Researcher: The target is adenosylmethionine decarboxylase from Chloroflexota: MHLLIDGFGANRKTLESEDLIYELLDHYPSQIGMTKVEPPRVFKYIGSKPEDWGISGFVLIAESHISIHTFPERCYVNIDIFSCKDFDSEQAIKELKDRFEFTEIKSCLLNRGLEYSHMETADLKAV

The starting design is an 84-residue minibinder: GKGSPAYKRMAQIAMRSDAGGAIDTTKEAQKRYAKAPKQVRSYVRNMAKYAKKMAKAAKKNKKKAFLDLMEDFLMEFHKLMASQ

Here is the predicted structure of the unmutated complex.
Amino acid sequence: MHLLIDGFGANRKTLESEDLIYELLDHYPSQIGMTKVEPPRVFKYIGSKPEDWGISGFVLIAESHISIHTFPERCYVNIDIFSCKDFDSEQAIKELKDRFEFTEIKSCLLNRGLEYSHMETADLKAV
Amino acid sequence: GKGSPAYKRMAQIAMRSDAGGAIDTTKEAQKRYAKAPKQVRSYVRNMAKYAKKMAKAAKKNKKKAFLDLMEDFLMEFHKLMASQ
């Protein structure tokens, strides 16, 4: 399963916090039945424009990864959950919406022969 | 446990799967940004470089090198997203 999430109107203080992003990547895999392979890595991006800064992070899980990219000045977060193992994508979206306090979400669920979720922002070639 | 042959094989499978995902993401980015400014295209070119190196590290079961390369890949991806 490959769940792609674009979250909008997210809580800026959450998006700015390396510690909160690390905590999420460190604890969330077990909440969706996934096993970490290594501790998360979280790192800050400081672009040429001050408003483009953000936090990226990932955690390697047994058969895949979870990655997060935040853009605090845009109140935007990109989340990728890629796993060979099935997980409850509707529950994952609900939990992440609550954690980041999204006001708008676009998501895409990719699996062979399965439906997409409500919306998609990275149209992988199911078109 | 983490020292078991089963665990080591699962870790290598995860690395190989993620390297494949990075390659596929880069191929989509190359199509989408083919006519983008030179700097944007350079982010995609760097992603391609790191994804290829990730695949090599995964094949050789070099976990630390893989994680370092995955960080580099995701940094270029962040630059790409920031430029949009």

Where does it sit?

Modeller: Binder helix 3 lies across the target's strands, covering F43, Y45, F58, H69 and F71 and forming salt bridges with E38 and R41. Helix 1 meets target V37 and the stretch from L60 to H65. All structures and binding effects here are inferred by computation, not observed.

Researcher: Binder H78, in helix 3, touches target Y45, G54 and F71 and hydrogen-bonds to S56 and H69. What does H78Y do?

Modeller: Predicted affinity falls sharply. The binder adopts a different pose, with the tyrosine against target F58, H65 and S67. The larger ring probably cannot reproduce histidine's hydrogen bonds.

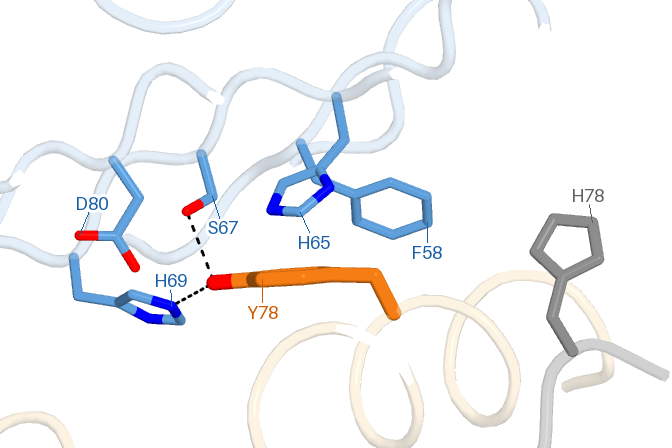
H78Y near target F58, H65 and S67, with the old binder overlaid on the new pose (old side chain gray, new orange, target residues blue). These views use one predicted model apiece and draw its polar contacts as dashes; some don't hold up in repeat predictions, and the text doesn't count them.

Researcher: What about A14S with L67F? Binder A14 touches target L60 and A62, while L67 touches E38, F58 and L60.

Modeller: The design is predicted to bind far more weakly. No reliable pose emerges, so contacts cannot explain the loss.

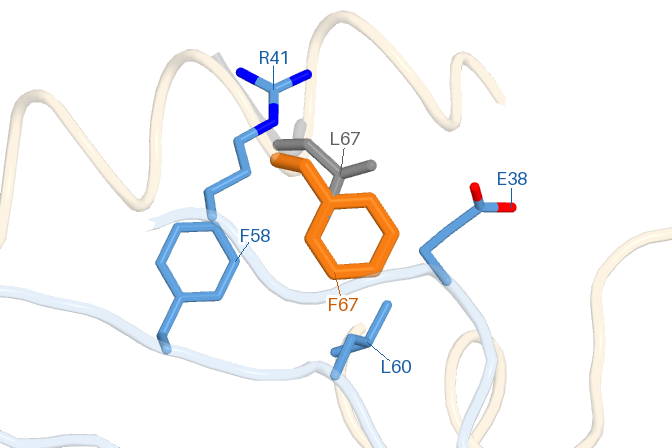
L67F overlaid on the earlier pose, near target E38, F58 and L60.

Researcher: And A14N and L67E at those positions, plus L74S, whose leucine rests on target F58 and H69?

Modeller: Predicted affinity drops steeply, again without a dependable pose. Polar side chains plausibly suit this largely hydrophobic surface poorly.

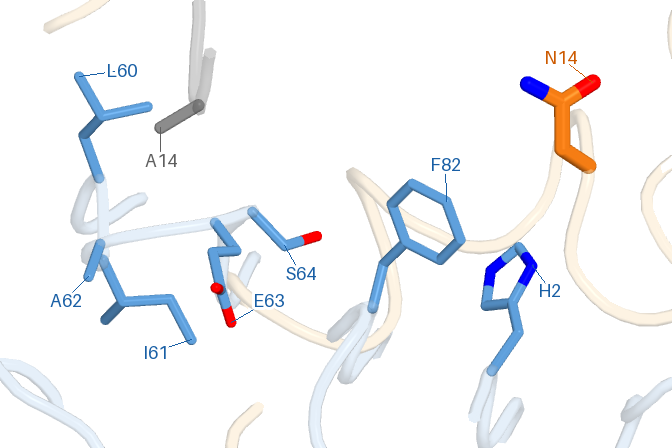
A14N overlaid on the earlier pose, near target L60, A62 and E63.

Researcher: Binder K2, in a loop, grazes target V37, and K79 lies against Y45. What follows from K2L with K79L?

Modeller: Predicted binding is weaker. L79 still meets target Y45, but L2 has no lasting contact. The pose shifts, and binder Y7 and A14 lose interactions, which may explain the cost.

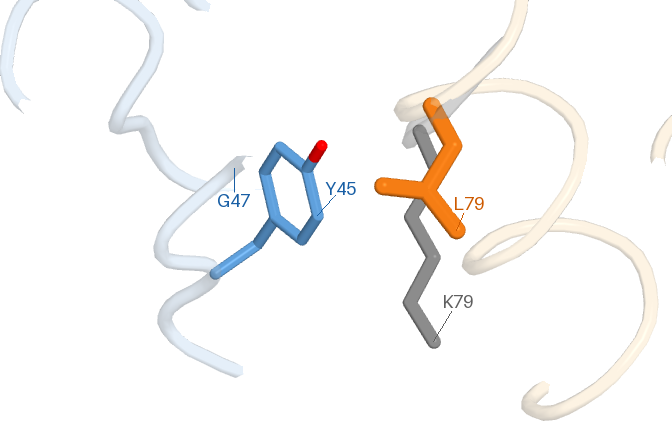
K79L beside target Y45 and G47.

Researcher: How about S17I with A82W? Binder S17 hydrogen-bonds to target E63's backbone, while A82 touches D52 and bonds through its backbone to R74.

Modeller: Predicted affinity falls. W82 adds a hydrogen bond to target D52, but I17 disengages, and binder Y7 and A14 lose interactions as the pose moves. Helix 1's losses seem to outweigh the gains.

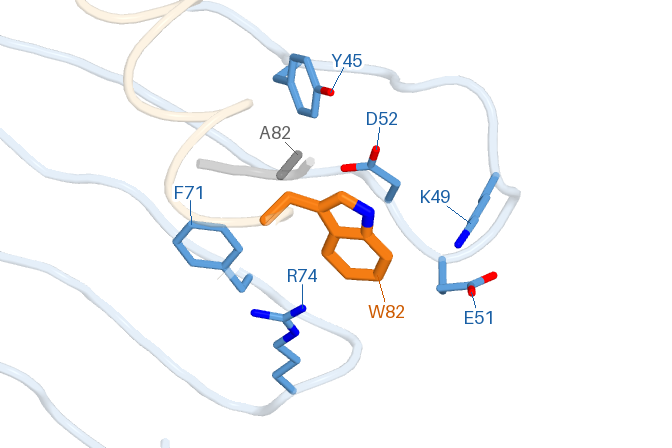
A82W near target E51, D52 and R74.

Researcher: I13K, R16L and K27L change helix 1 residues that lack stable target contacts. What happens?

Modeller: This design is predicted to bind more tightly and replaces the start as the incumbent. K13 forms a salt bridge with target E63, L27 meets V127, and L16 stays free. Either new contact could contribute.

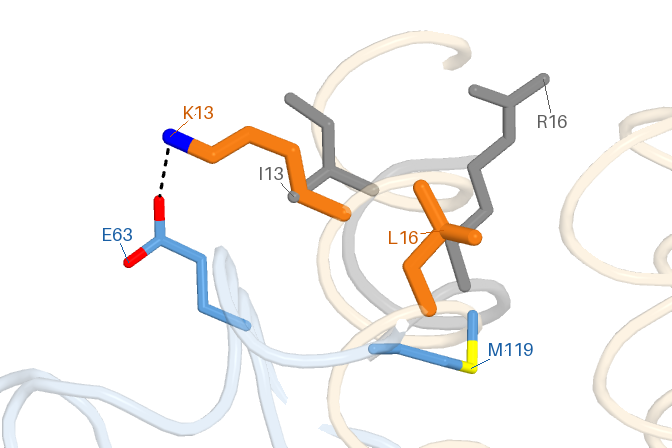
I13K and R16L with target E63 and M119.

Researcher: Now take D18N, Q30Y and H78D. Binder D18 contacts target S64 and H65, Q30 brushes A126 and V127, and H78 sits among Y45, H69 and F71.

Modeller: Predicted affinity falls below the incumbent's. D78 keeps hydrogen bonds to target S56 and H69 but loses packing against G54, H69 and F71, suggesting that the ring matters too. N18 still bonds to H65 and Y30 has no stable partner, though either could share the blame.

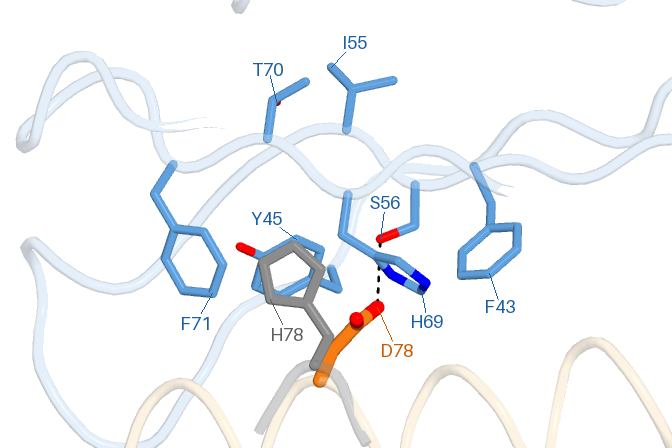
H78D among target Y45, S56, H69 and F71.

Researcher: What of A19L with K52M? Binder A19 skims target M119, and K52, in helix 2, hydrogen-bonds to V127's backbone.

Modeller: Predicted affinity is essentially unchanged, so the incumbent stays. L19 makes no lasting contact, and M52 trades the hydrogen bond for packing against target L124, perhaps an even exchange.

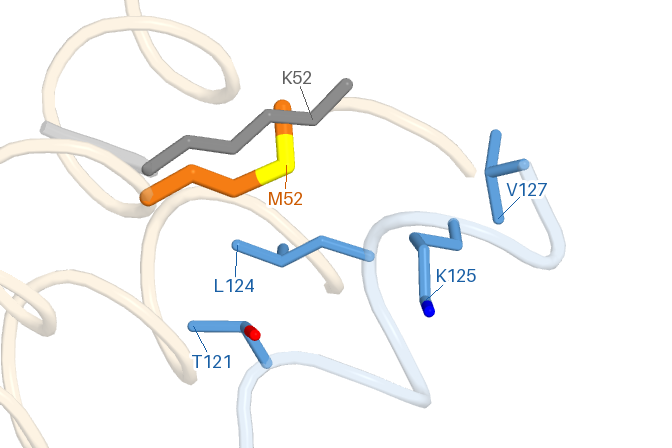
K52M near target L124 and V127.

Researcher: Binder L27 rests against target V127. What does L27R do alone?

Modeller: It is predicted to bind more weakly. Arginine leaves V127, and binder K13 and A14 lose packing against target E63. Position 27 appears to need a hydrophobic side chain that reaches the valine.

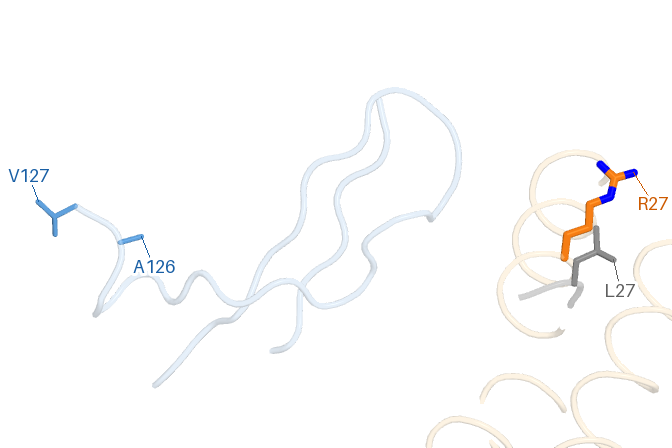
L27R beside target A126 and V127.

Researcher: Suppose H78Y comes with M10L and Q30F? Binder M10 touches target A62, Q30 grazes V127, and H78 bonds to S56 and H69.

Modeller: Predicted affinity falls a long way. L10 adds target V37 and F30 meets V127. Y78 stays in the histidine's site but lacks the S56 and H69 hydrogen bonds, a likely cause given the earlier H78Y result.

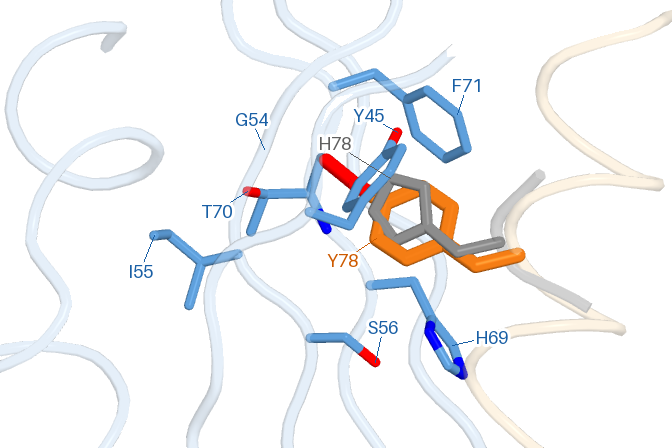
H78Y among target Y45, S56, H69 and F71.

Researcher: Binder E71 forms a salt bridge with target R41 and touches F43. How does E71L fare?

Modeller: Predicted binding weakens. Leucine touches both residues but cannot pair with arginine's charge, so the salt bridge probably matters.

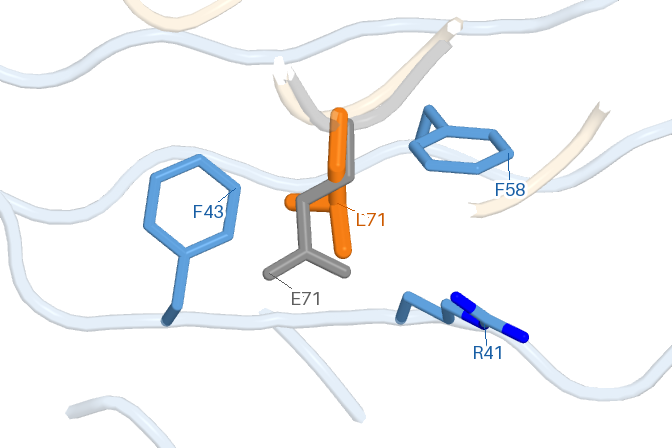
E71L beside target R41 and F43.

Researcher: And D18E with K79Y, where binder D18 contacts target S64 and H65, and K79 contacts Y45?

Modeller: The pair is predicted to bind more weakly. Both positions keep their partners and E18 adds target L60, so the contacts offer no clear explanation.

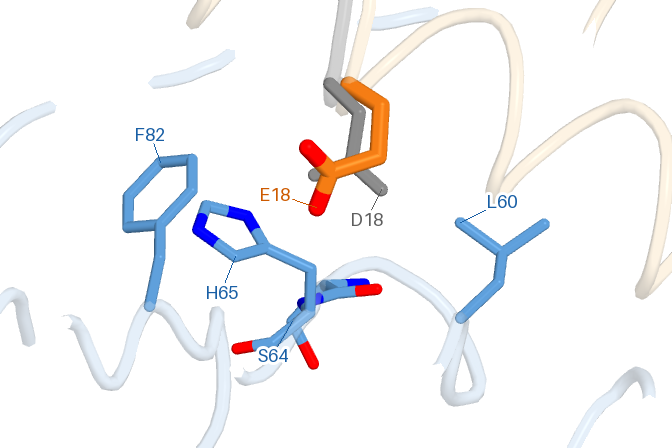
D18E near target L60, S64 and H65.

Researcher: Binder M15 only brushes target L60, while D68 forms a salt bridge with R41. What about M15E with D68G?

Modeller: Predicted affinity falls greatly. G68 loses the bridge, and E15 still only brushes L60. Glycine may also destabilize helix 3, and a charge near leucine may add to the cost.

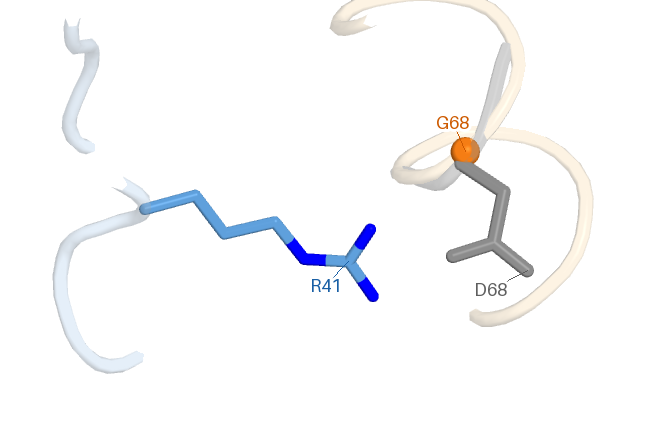
D68G beside target R41.

Researcher: What if L67F accompanies A55Y? Binder A55, in helix 2, touches target M119 and L124, and L67 sits against E38, F58 and L60.

Modeller: That design is predicted to bind much more weakly. Y55 keeps its partners, but F67 exchanges target F58 for R41, and binder H78 loses its hold on H69. Extra bulk at either position may unseat helix 3.

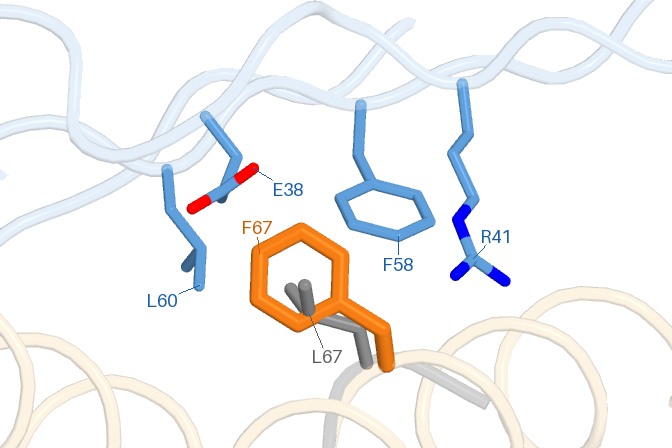
L67F among target E38, R41, F58 and L60.

Researcher: Binder F77 leans on target H69. What does F77E bring?

Modeller: Predicted affinity rises, and the mutation joins the incumbent. Glutamate keeps the H69 contact and adds a hydrogen bond, probably suiting the polar histidine better. Binder L74 and M81 also gain contacts, although helix 1 loses some with target E63.

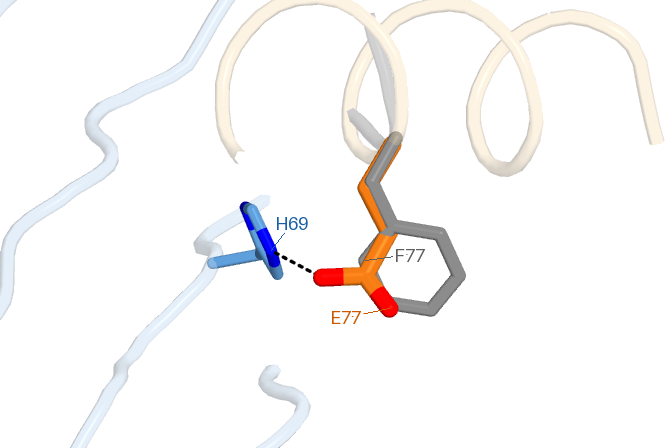
F77E beside target H69.

Researcher: How about Y7F with K63Y? Binder Y7 hydrogen-bonds to target E38 and V37's backbone, and K63 forms a salt bridge with E38.

Modeller: Predicted affinity falls. Both new rings touch target V37, and Y63 also meets E38 and L60, but this packing apparently cannot replace the lost polar bonds.

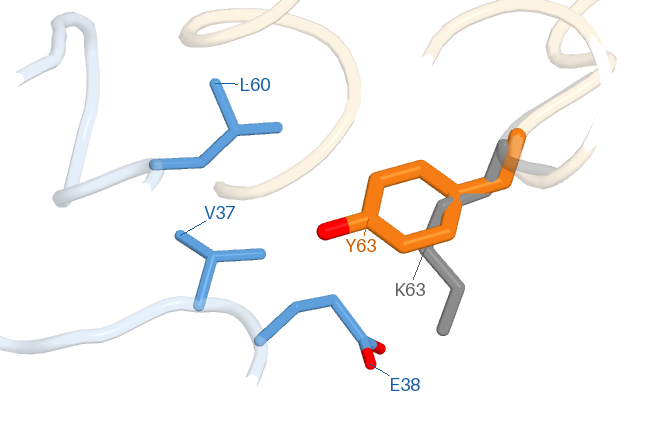
K63Y near target V37, E38 and L60.

Researcher: Binder A14 nestles against target L60 and A62, and Q30 skims A126 and V127. What happens with A14Y and Q30V?

Modeller: The design is predicted to bind more weakly. Y14 reaches target A62, E63 and C84, and V30 meets V127, but binder Y7 loses V37. The large ring may displace that end of helix 1.

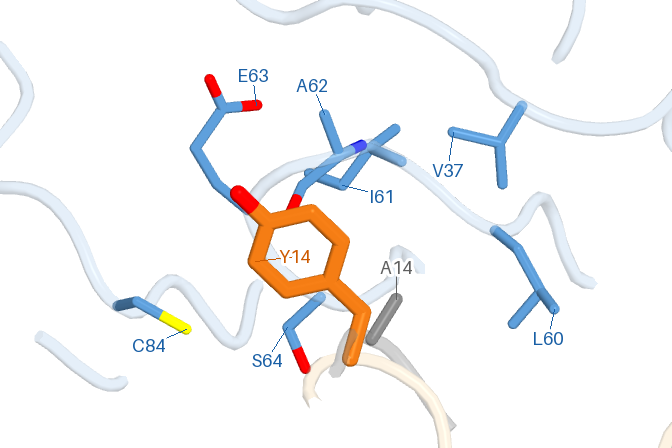
A14Y near target A62, E63 and C84.

Researcher: Consider Y7R, L27A and A82S. Binder Y7 holds target V37 and E38, L27 touches A126 and V127, and A82 meets D52 and R74.

Modeller: Predicted affinity falls sharply. The pose shifts, R7 and A27 disengage, and S82 hydrogen-bonds to target D52 but loses R74. Removing two helix 1 anchors together is a plausible cause.

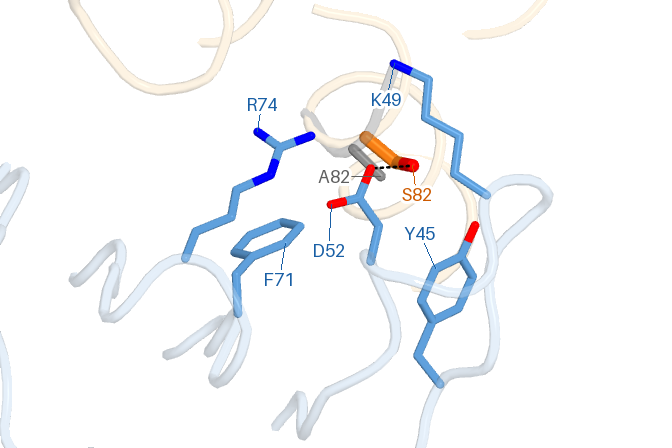
A82S near target D52 and R74.

Researcher: And D18S with M75R? Binder D18 hydrogen-bonds to target S64 and H65, while M75 lies against F43 and Y45.

Modeller: This design is predicted to bind more tightly and becomes the incumbent. S18 keeps both partners, while R75 retains only F43. Binder S17 gains hydrogen bonds to target E63 and S64, and L16 reaches M119. The smaller serine may let helix 1 settle closer, but neither mutation appears alone.

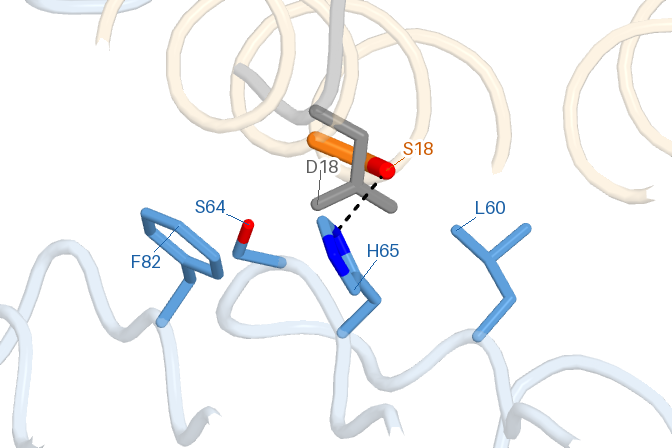
D18S near target S64 and H65.

Researcher: Which design is best overall?

Modeller: This incumbent, carrying I13K, R16L, D18S, K27L, M75R and F77E, is predicted to bind far more tightly than the start, with a confidently modelled interface: GKGSPAYKRMAQKAMLSSAGGAIDTTLEAQKRYAKAPKQVRSYVRNMAKYAKKMAKAAKKNKKKAFLDLMEDFLREEHKLMASQ

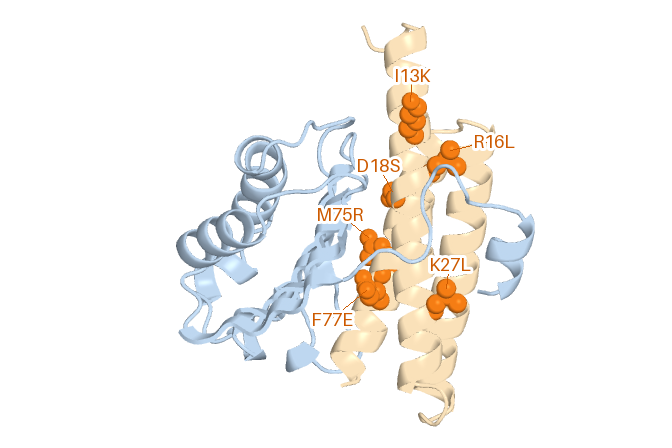
The final complex, with the target pale blue, the binder pale orange and side chains that differ from the start as orange spheres.

Researcher: What does this target want from a binder?

Modeller: On helix 3, the predictions favor histidine at 78, bonded to target S56 and H69, glutamate at 77 facing H69, and glutamate at 71 paired with R41. On helix 1, they favor leucine at 27 against target V127. Single mutations support each of these.

Combined mutations suggest, less firmly, leucines at 67 and 74 over target F58, aspartate at 68 for R41, and binder Y7 and K63 for E38. Small side chains at 14, 17 and 18 appear to suit the target's loop around A62 to S64. The predictions argue against tyrosine at 78, aromatic bulk at 14 or 67, and giving up salt bridges for hydrophobic contact alone.